A nanobody against a helical face of a DUF1844 protein

A protein surface that mixes hydrocarbon with charge poses a double problem. Covering its nonpolar side chains releases water and favors association, but covering an acid or an amide costs energy unless the binder replaces the hydrogen bonds that water supplied. The target here, a DUF1844 domain-containing protein from an Actinomycetes bacterium, presents such a surface on its helices, and the binder is a nanobody of 122 residues. All structures and binding effects described are computed predictions, not measurements, and they may be mistaken.

Target sequence: MTNIEETPQDEPFADGDEVDALRRELADADPGVVISNHCYGLFELAAVYLSEMPPRLNAAQVAIDALAALVETMGDRLGEAQVPLNEALAQLRLAWVQLSAVPSPDPKSGAATEGTSEVAPD

Starting nanobody: QVQLQESGGGLVQAGGSLRLSCAASGRTDSIFKMGWFRQAPGKEREFVAAVYWRIGITYNADSVKGRFTISRDNAKNTVSLQMNSLKPEDTAVYYCAATTSTSFGNEESVYWGQGTQVTVSS

Computed backbone of the complex, before any changes:
């Protein structure tokens, strides 16, 4: 028995067996678990922005807003991740506020550009 | 480069406590996360707890949540792991780890300590 199909209609899709395996894995996964993993990805993104020197506050806010929207909409469908994600969201908001209150007394050469030019582009 | 040195391991009775410490030296201004992993004999190394170094946010593996607390000391460039309510299943070599930040997150450097043995007897 072979996995080779008789028709070549799928030839533009290299690695068709890998694509099919990925699709099956996603279909079998609990959607709450999958979305929780994306939420942790948004948390990590916010943490990266906040950890830069100087912090990228506007970029971090975008990631925090996205995380908040998912956590609030999903609610208990996040299962065991609901509580830790809400705690993580609260901690990100606190860190954002604390970092926004710290003066930046020496932005690059004293000349500021419009917006959040203190932070490197993505 | 970043060098990591663990201390505080040892033998303790079940239900007891230990405090591990990890001192970082070298290019510590590049650290993004620090944390602890552990490896029991014949098992894969597993995540225990971490802190986002600059913003202070922490997270724990589910298996130790409520029992272990990670903290950092900025003045000493150290992270600590307070381990309470220890169980025989917590017996492992505990490794301090640190990662550095990159702008795109594609290339993270991971630095490991030498490990410290924790043995929990019943």
């Amino acid at each position: 028995m072979t996995n080779i199909e008789e028709t070549p209609q799928d030839e533009p899709f290299a690695d068709g067996d890998e694509v099919d395996a990925l699709r099956r894995e996603l279909a079998d996964a609990d959607p709450g678990v999958v979305i929780s993993n994306h939420c942790y990805g948004l948390f990590e993104l916010a943490a990266v922005y906040l950890s830069e020197m100087p912090p990228r506050l506007n970029a971090a806010q975008v990631a925090i807003d996205a995380l908040a929207a998912l956590v609030e909409t999903m609610g208990d469908r996040l299962g065991e991740a609901q509580v830790p994600l809400n705690e993580a969201l609260a901690q990100l908001r606190l860190a954002w506020v604390q970092l926004s209150a710290v003066p930046s007394p020496d932005p690059k050469s004293g000349a500021a550009t419009e917006g959040t030019s203190e932070v490197a582009p993505d | 480069q970043v060098q990591l040195q663990e201390s505080g391991g040892g033998l303790v009775q079940a239900g007891g406590s230990l405090r591990l410490s990890c001192a970082a030296s070298g290019r510590t201004d590049s650290i993004f996360k620090m944390g602890w992993f552990r490896q029991a004999p014949g098992k894969e190394r597993e995540f225990v707890a971490a802190v986002y170094w600059r913003i202070g946010i922490t997270y724990n593996a589910d298996s130790v949540k409520g029992r272990f607390t990670i903290s950092r000391d900025n003045a000493k460039n150290t992270v600590s792991l307070q381990m309470n309510s220890l169980k025989p299943e917590d017996t492992a070599v505990y490794y301090c780890a640190a990662t550095t930040s990159t702008s795109f997150g594609n290339e993270e450097s991971v630095y490991w300590g030498q490990g410290t043995q924790v043995t929990v007897s019943s």

Residues are numbered sequentially along each chain, not by an antibody scheme. At the outset, the binder's CDR1 lays Phe32 against target Glu44, Ala47, Val48 and Ser51, while its Lys33 forms a salt bridge with Glu44. In CDR2, Tyr52 covers target Phe43, Glu44 and Ala47 and hydrogen-bonds to Glu44. Binder Arg54 meets target Ser51 and Met53, Ile55 meets Ala47 and Leu50, and Ile57 meets Phe43, Gln91 and Leu92. Each step mutates the working design, the best so far, and is judged against it.

The first step combines I57V and T58I in CDR2 with F104W in CDR3, and predicted binding is much stronger. Binder Val57 keeps target Phe43 and Gln91 but gives up Leu92. Where Thr58 only grazed Gln91, Ile58 makes a backbone hydrogen bond to it, and Trp104 brushes target Glu6, whereas Phe104 had no lasting partner. The nanobody resettles, bringing its Tyr59 onto Phe43, drawing its Phe32 off Ala47 and moving its Glu108 away from the like charge of Glu44. The gain cannot be assigned to any one mutation here, and all three enter the working design.

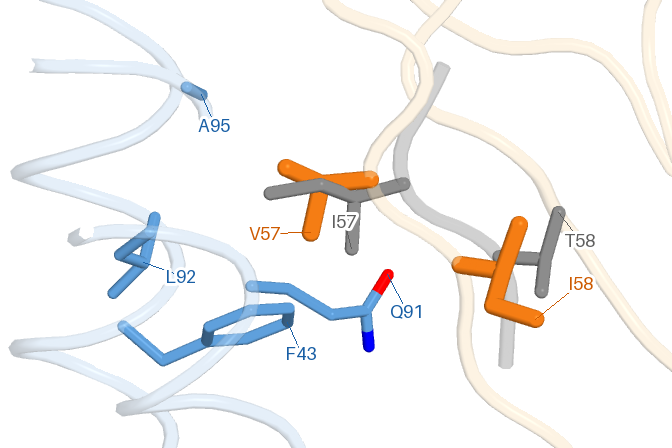
I57V and T58I near target Phe43, Gln91, Leu92 and Ala95, with old side chains gray, new ones orange and target residues blue. Dashes in these pictures mark polar contacts in a single prediction; the text counts only contacts that most of the models share.

With V57N, predicted affinity falls sharply. Binder Asn57 reaches the same target residues as valine, Phe43 and Gln91, but sets a polar amide against an aromatic ring. In the adjusted complex, binder Phe32 regains Ala47 and Arg54 bonds to the backbone of target Glu52, while the Ile58 hydrogen bond and the Tyr59 contact disappear. Valine probably seats this stretch of CDR2 better, and it stays.

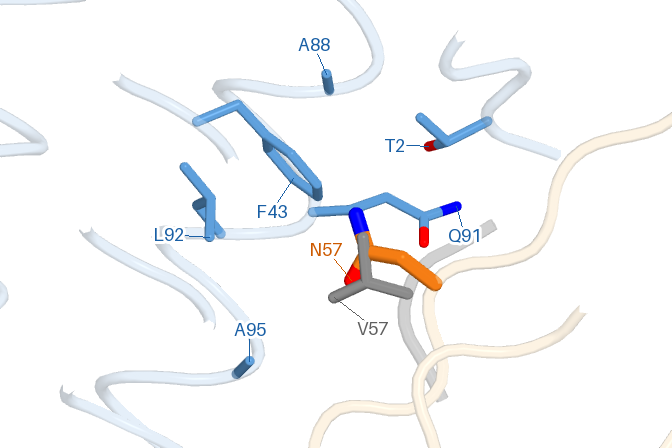
V57N among target Phe43, Gln91, Leu92 and Ala95.

F32W in CDR1, made together with Y52F and G56L in CDR2, leaves the modelled interaction far weaker. No reliable placement of the nanobody emerges, so the new contacts are unknown. The mutations enlarge the ring that lay on target Val48 and Ser51, remove the hydroxyl that bonded to Glu44, and add a side chain where glycine skimmed Gln91. Any of these could be responsible, and none is kept.

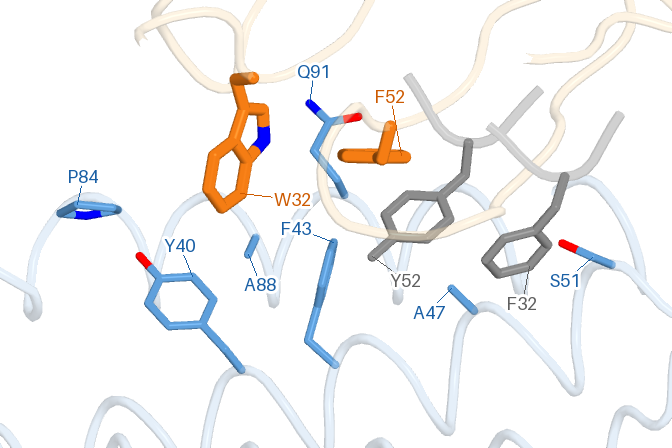
Y52F and F32W with target Phe43, Ala47, Ser51 and Gln91.

After S30R in CDR1, predicted binding is stronger. Neither serine nor arginine holds a persistent contact with the target, and although the nanobody moves somewhat, the contacts do not explain the gain. A positive charge might suit this acidic target at long range, but that is conjecture. Arg30 joins the working design.

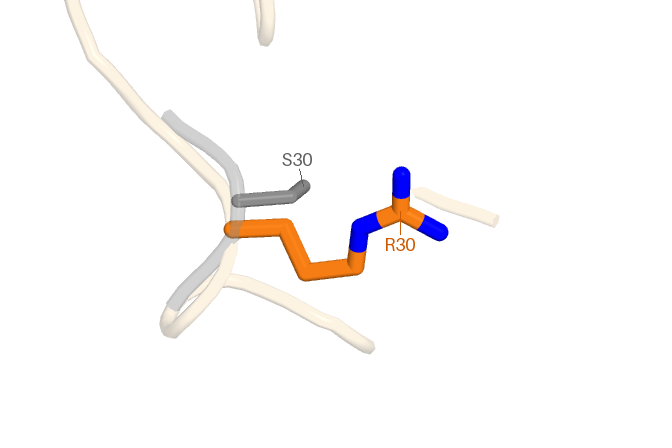
S30R, with no target residue near enough to be drawn.

The CDR2 mutation I55L makes the modelled interaction much weaker. Binder Ile55 rests on target Ala47 and Leu50. Leucine touches both and adds Ser51, but the nanobody adopts a different binding arrangement. The two side chains are isomers, so the likely cause is shape: isoleucine branches next to the backbone, leucine one carbon farther out. Isoleucine remains.

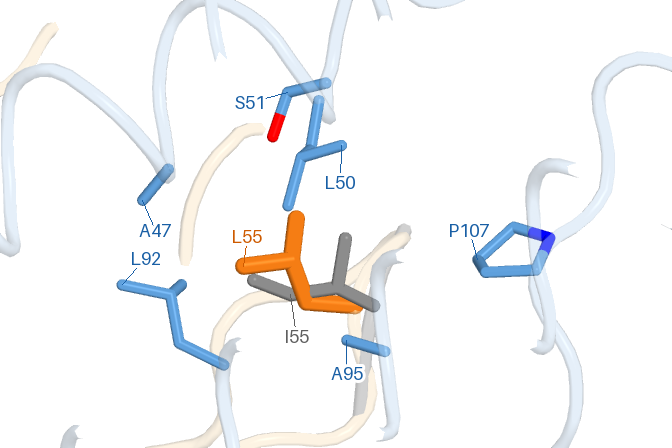
I55L near target Ala47, Leu50 and Ser51, with the old binder superposed on the new arrangement.

Predicted affinity falls with T102A in CDR3. Binder Thr102 lies against target Glu44, whereas alanine only skims Glu44 and Val48. As the nanobody moves, Glu44 also loses its salt bridge with binder Lys33 and both its hydrogen bond and its packing with Tyr52. Threonine seems to help hold the binder's polar groups around this acid, and it is retained.

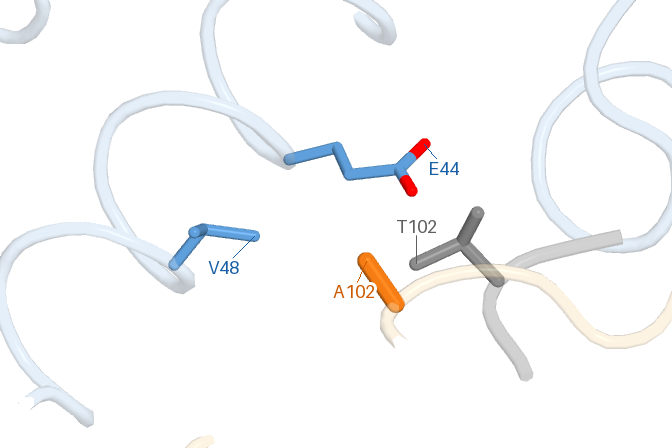
T102A beside target Glu44 and Val48.

Y52H in CDR2 brings a large fall in predicted affinity. Binder His52 still hydrogen-bonds to target Glu44 and touches Phe43 and Ala47, but in a slightly displaced complex it no longer lies along Glu44 as tyrosine does. A hydrogen bond alone is apparently insufficient when the ring is smaller and more polar. Tyr52 stays.

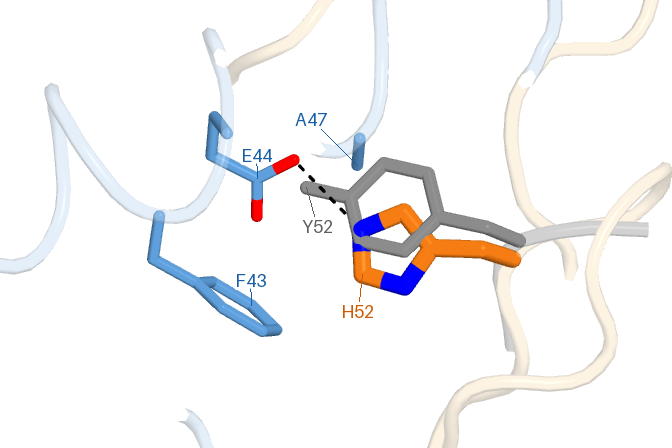
Y52H with target Phe43, Glu44 and Ala47.

When V57S is made, predicted binding is weaker. Binder Ser57 keeps target Phe43 but lacks valine's contact with Gln91. The nanobody tilts its Ile55 onto Phe43 and Ala95 and moves its Asp62 away from the like-charged target Glu80, but its Arg54 leaves Met53 and its Ile58 loses the bond to Gln91. As with asparagine, a polar replacement appears to unseat the neighboring backbone, and the mutation is dropped.

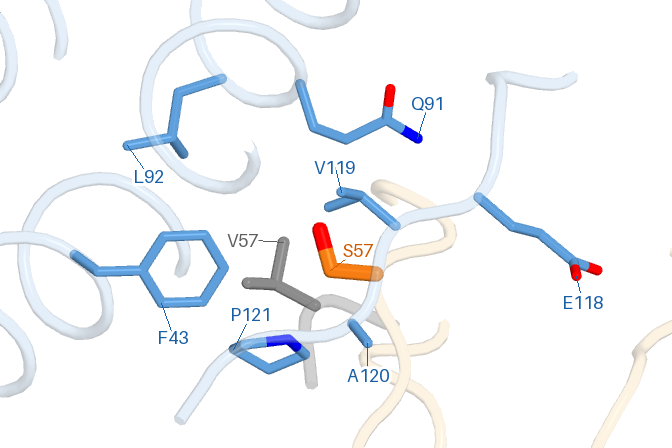
V57S near target Phe43, Gln91 and Leu92.

F32L in CDR1 leaves predicted affinity about unchanged. Binder Phe32 rests on target Ser51 at this stage, while leucine makes only glancing contact with Val48 and Ser51. The aromatic ring thus seems dispensable. Binder Tyr52 also loses its hydrogen bond and packing with Glu44 at no evident cost, a caution against explaining an outcome by a single contact. The working design keeps Phe32.

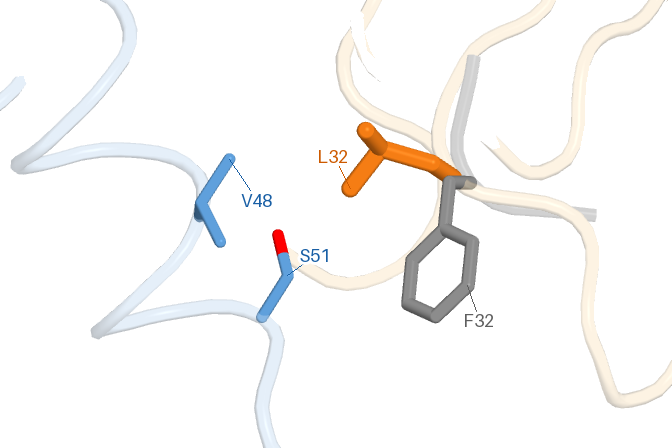
F32L beside target Val48 and Ser51.

The modelled interaction gets much weaker with Y52V. Of tyrosine's target partners, Phe43, Glu44 and Ala47, valine reaches only Ala47, and it cannot offer a side-chain hydrogen bond. The repositioned binder brings Asp62 against target Glu80 and Thr102 against Val48, which apparently does not make up for the missing ring. Valine is rejected.

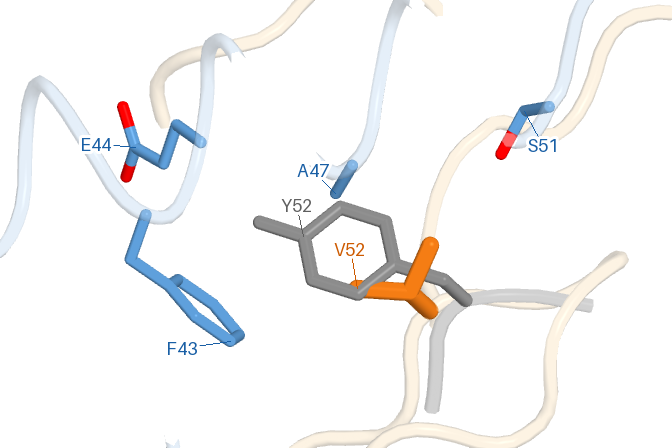
Y52V with target Phe43, Glu44, Ala47 and Ser51.

With I58L in CDR2, predicted binding is weaker. Both binder residues make the backbone hydrogen bond to target Gln91, so the contacts give no explanation. Isoleucine's greater preference for an extended backbone may help present that bond, and it is kept.

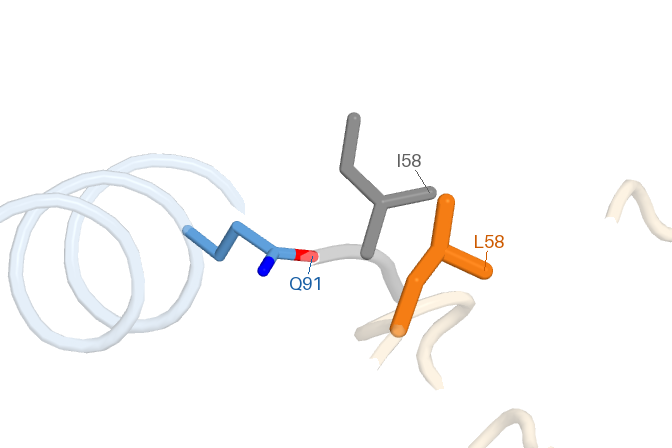
I58L next to target Gln91.

I55W sends predicted affinity steeply down, and the complex can no longer be modelled with confidence. The place that binder Ile55 occupies against target Ala47 and Leu50 probably cannot take a broad, rigid indole, consistent with its intolerance even of leucine. The working design is unchanged.

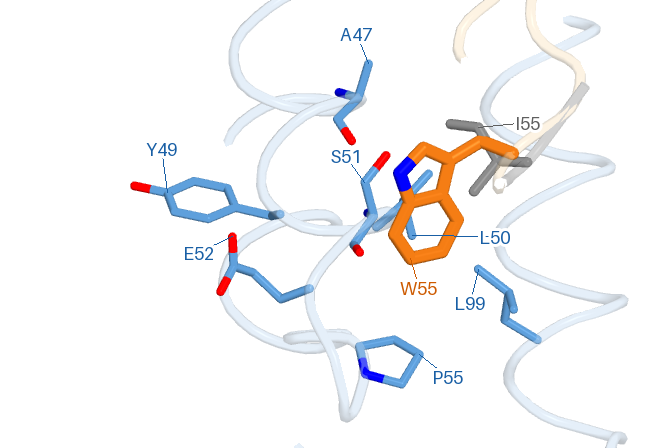
I55W near target Ala47, Leu50 and Ser51, with the variant superposed on the earlier design's arrangement.

Under R54I, I55A and I58L together, all in CDR2, predicted binding is far weaker, with no dependable structure for the complex. Binder Arg54 had hydrogen-bonded to the backbone of target Ser51 and lain against Met53, and an isoleucine side chain cannot make that bond. Alanine removes most of the hydrocarbon that covered Ala47 and Leu50, and I58L was already unfavorable alone. Their shares cannot be separated, and all are discarded.

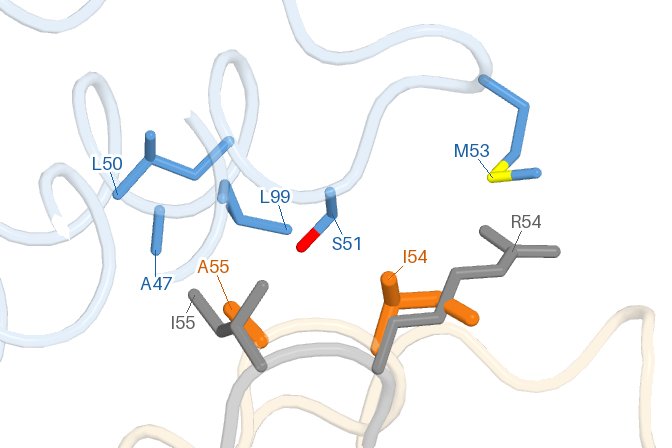
I55A and R54I near target Ala47, Leu50, Ser51 and Met53, with the variant overlaid on the earlier design's arrangement.

Combining F32K, Y52F and R54T makes the modelled interaction much weaker. Binder Lys32 does not hold phenylalanine's contact with target Ser51. Phe52 covers the same residues as tyrosine but cannot hydrogen-bond to Glu44, and Thr54 merely brushes Ser51, without arginine's bond or its reach to Met53. The displaced binder gains a contact from Thr102 to Val48, but the combined losses probably outweigh it. None of the mutations is carried forward.

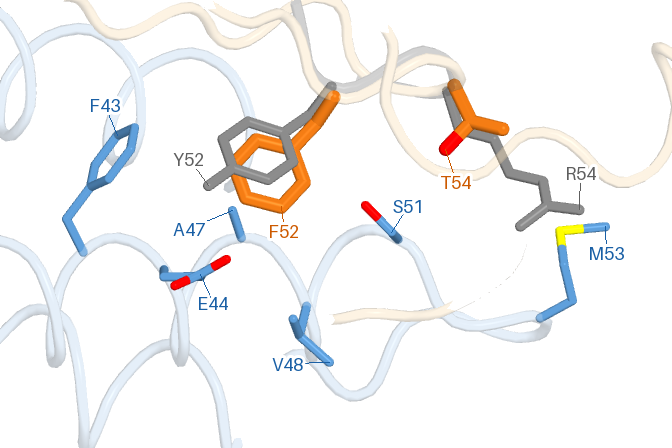
Y52F and R54T with target Phe43, Glu44, Ala47, Ser51 and Met53.

For R54K, I55L and V57L together, predicted affinity falls greatly, and the nanobody's position becomes too uncertain to read contacts from. Each CDR2 mutation preserves chemical class but changes shape, at positions that faced target Ser51 and Met53, Ala47 and Leu50, and Phe43 and Gln91 respectively. Since I55L alone was very costly, the result says little about the other two. The set is rejected.

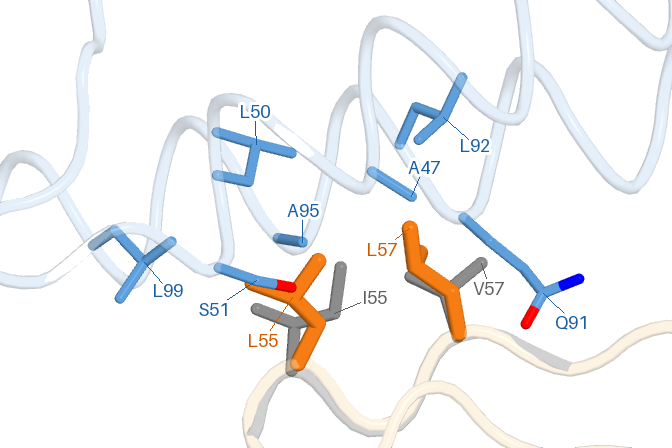
I55L and V57L near target Ala47, Leu50, Gln91 and Leu92, with the variant overlaid on the earlier design's arrangement.

With V110T in CDR3, the modelled interaction gets stronger. Neither binder residue stays in contact with the target, but the nanobody settles a little differently and its Phe32 now lies against target Glu44. Exchanging a methyl for a hydroxyl may act indirectly, through the conformation of the loop. Thr110 enters the working design.

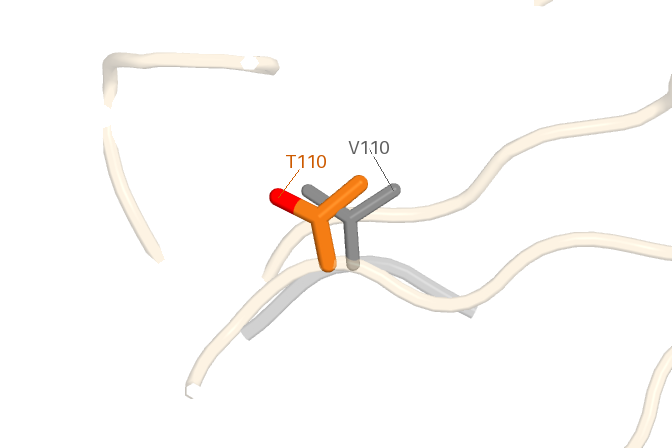
V110T, with no target residue within drawing range.

V57I restores the starting residue, and predicted affinity falls. Binder Ile57 adds target Leu92 to valine's Phe43 and Gln91, and binder Asp62 moves away from Glu80, but binder Tyr59 loses Phe43. The extra carbon may keep Tyr59 from that ring. This comparison isolates valine's advantage in the current background, and Val57 stays.

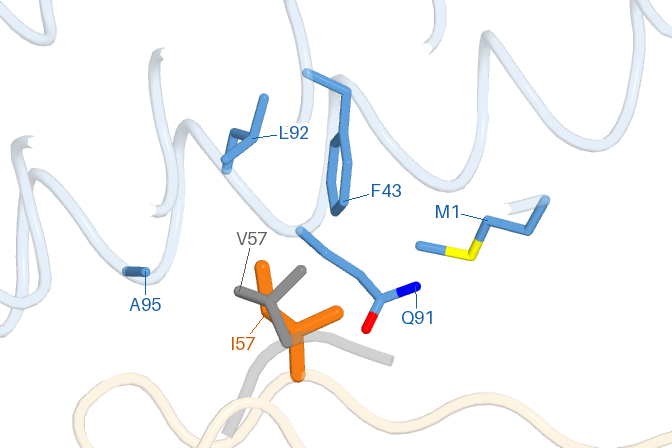
V57I among target Phe43, Gln91, Leu92 and Ala95.

After Y52W, predicted binding is much weaker. Binder Trp52 covers target Phe43, Glu44 and Ala47 as tyrosine does, but makes no hydrogen bond to Glu44, and binder Phe32 loses Glu44 and Ala47. Together with histidine and valine, this suggests that the position needs tyrosine's particular pairing of ring size and hydroxyl. Tyr52 is retained.

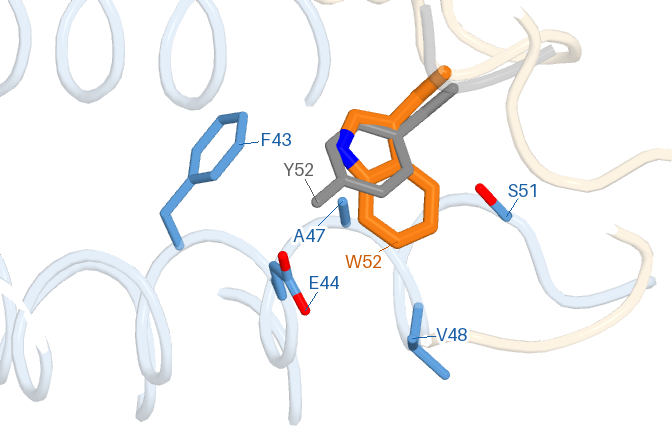
Y52W with target Phe43, Glu44, Ala47, Val48 and Ser51.

The best design overall carries S30R, I57V, T58I, F104W and V110T. Its predicted binding is much stronger than that of the starting nanobody, and its interface is modelled with confidence.

Final nanobody: QVQLQESGGGLVQAGGSLRLSCAASGRTDRIFKMGWFRQAPGKEREFVAAVYWRIGVIYNADSVKGRFTISRDNAKNTVSLQMNSLKPEDTAVYYCAATTSTSWGNEESTYWGQGTQVTVSS

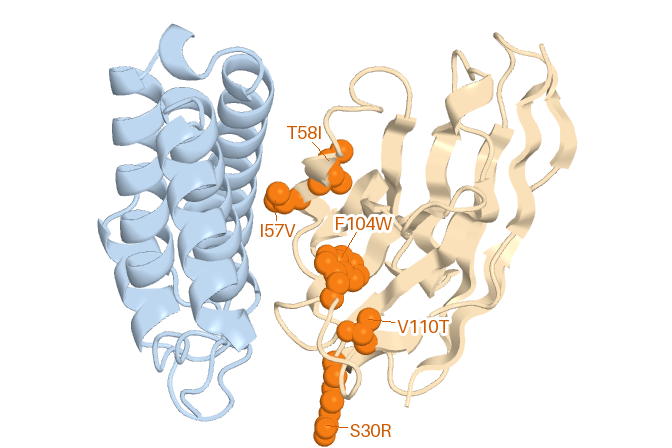
The whole final complex, with the target pale blue, the binder pale orange and the side chains that differ from the start as orange spheres.

The predictions favor a binder whose CDR2 closely fits the target's Phe43, Ala47 and Leu50 while polar groups attend to Glu44. On the binder, they favor tyrosine at 52 to span Phe43 and Glu44, with Lys33 and Thr102 also meeting the acid. They favor isoleucine at 55 over Ala47 and Leu50, a compact nonpolar valine at 57 that lets Tyr59 reach Phe43, and isoleucine at 58, whose backbone bonds to Gln91. Arg54 links to target Ser51 and Met53, though it was never varied alone. Binder position 32 accepts leucine as well as phenylalanine, and Arg30 and Thr110 help without direct contact. The predictions disfavor smaller or larger substitutes for Tyr52, leucine or tryptophan at 55, polar or longer side chains at 57, leucine at 58 and alanine at 102. On this surface they reward the shape of a side chain as well as its chemical class.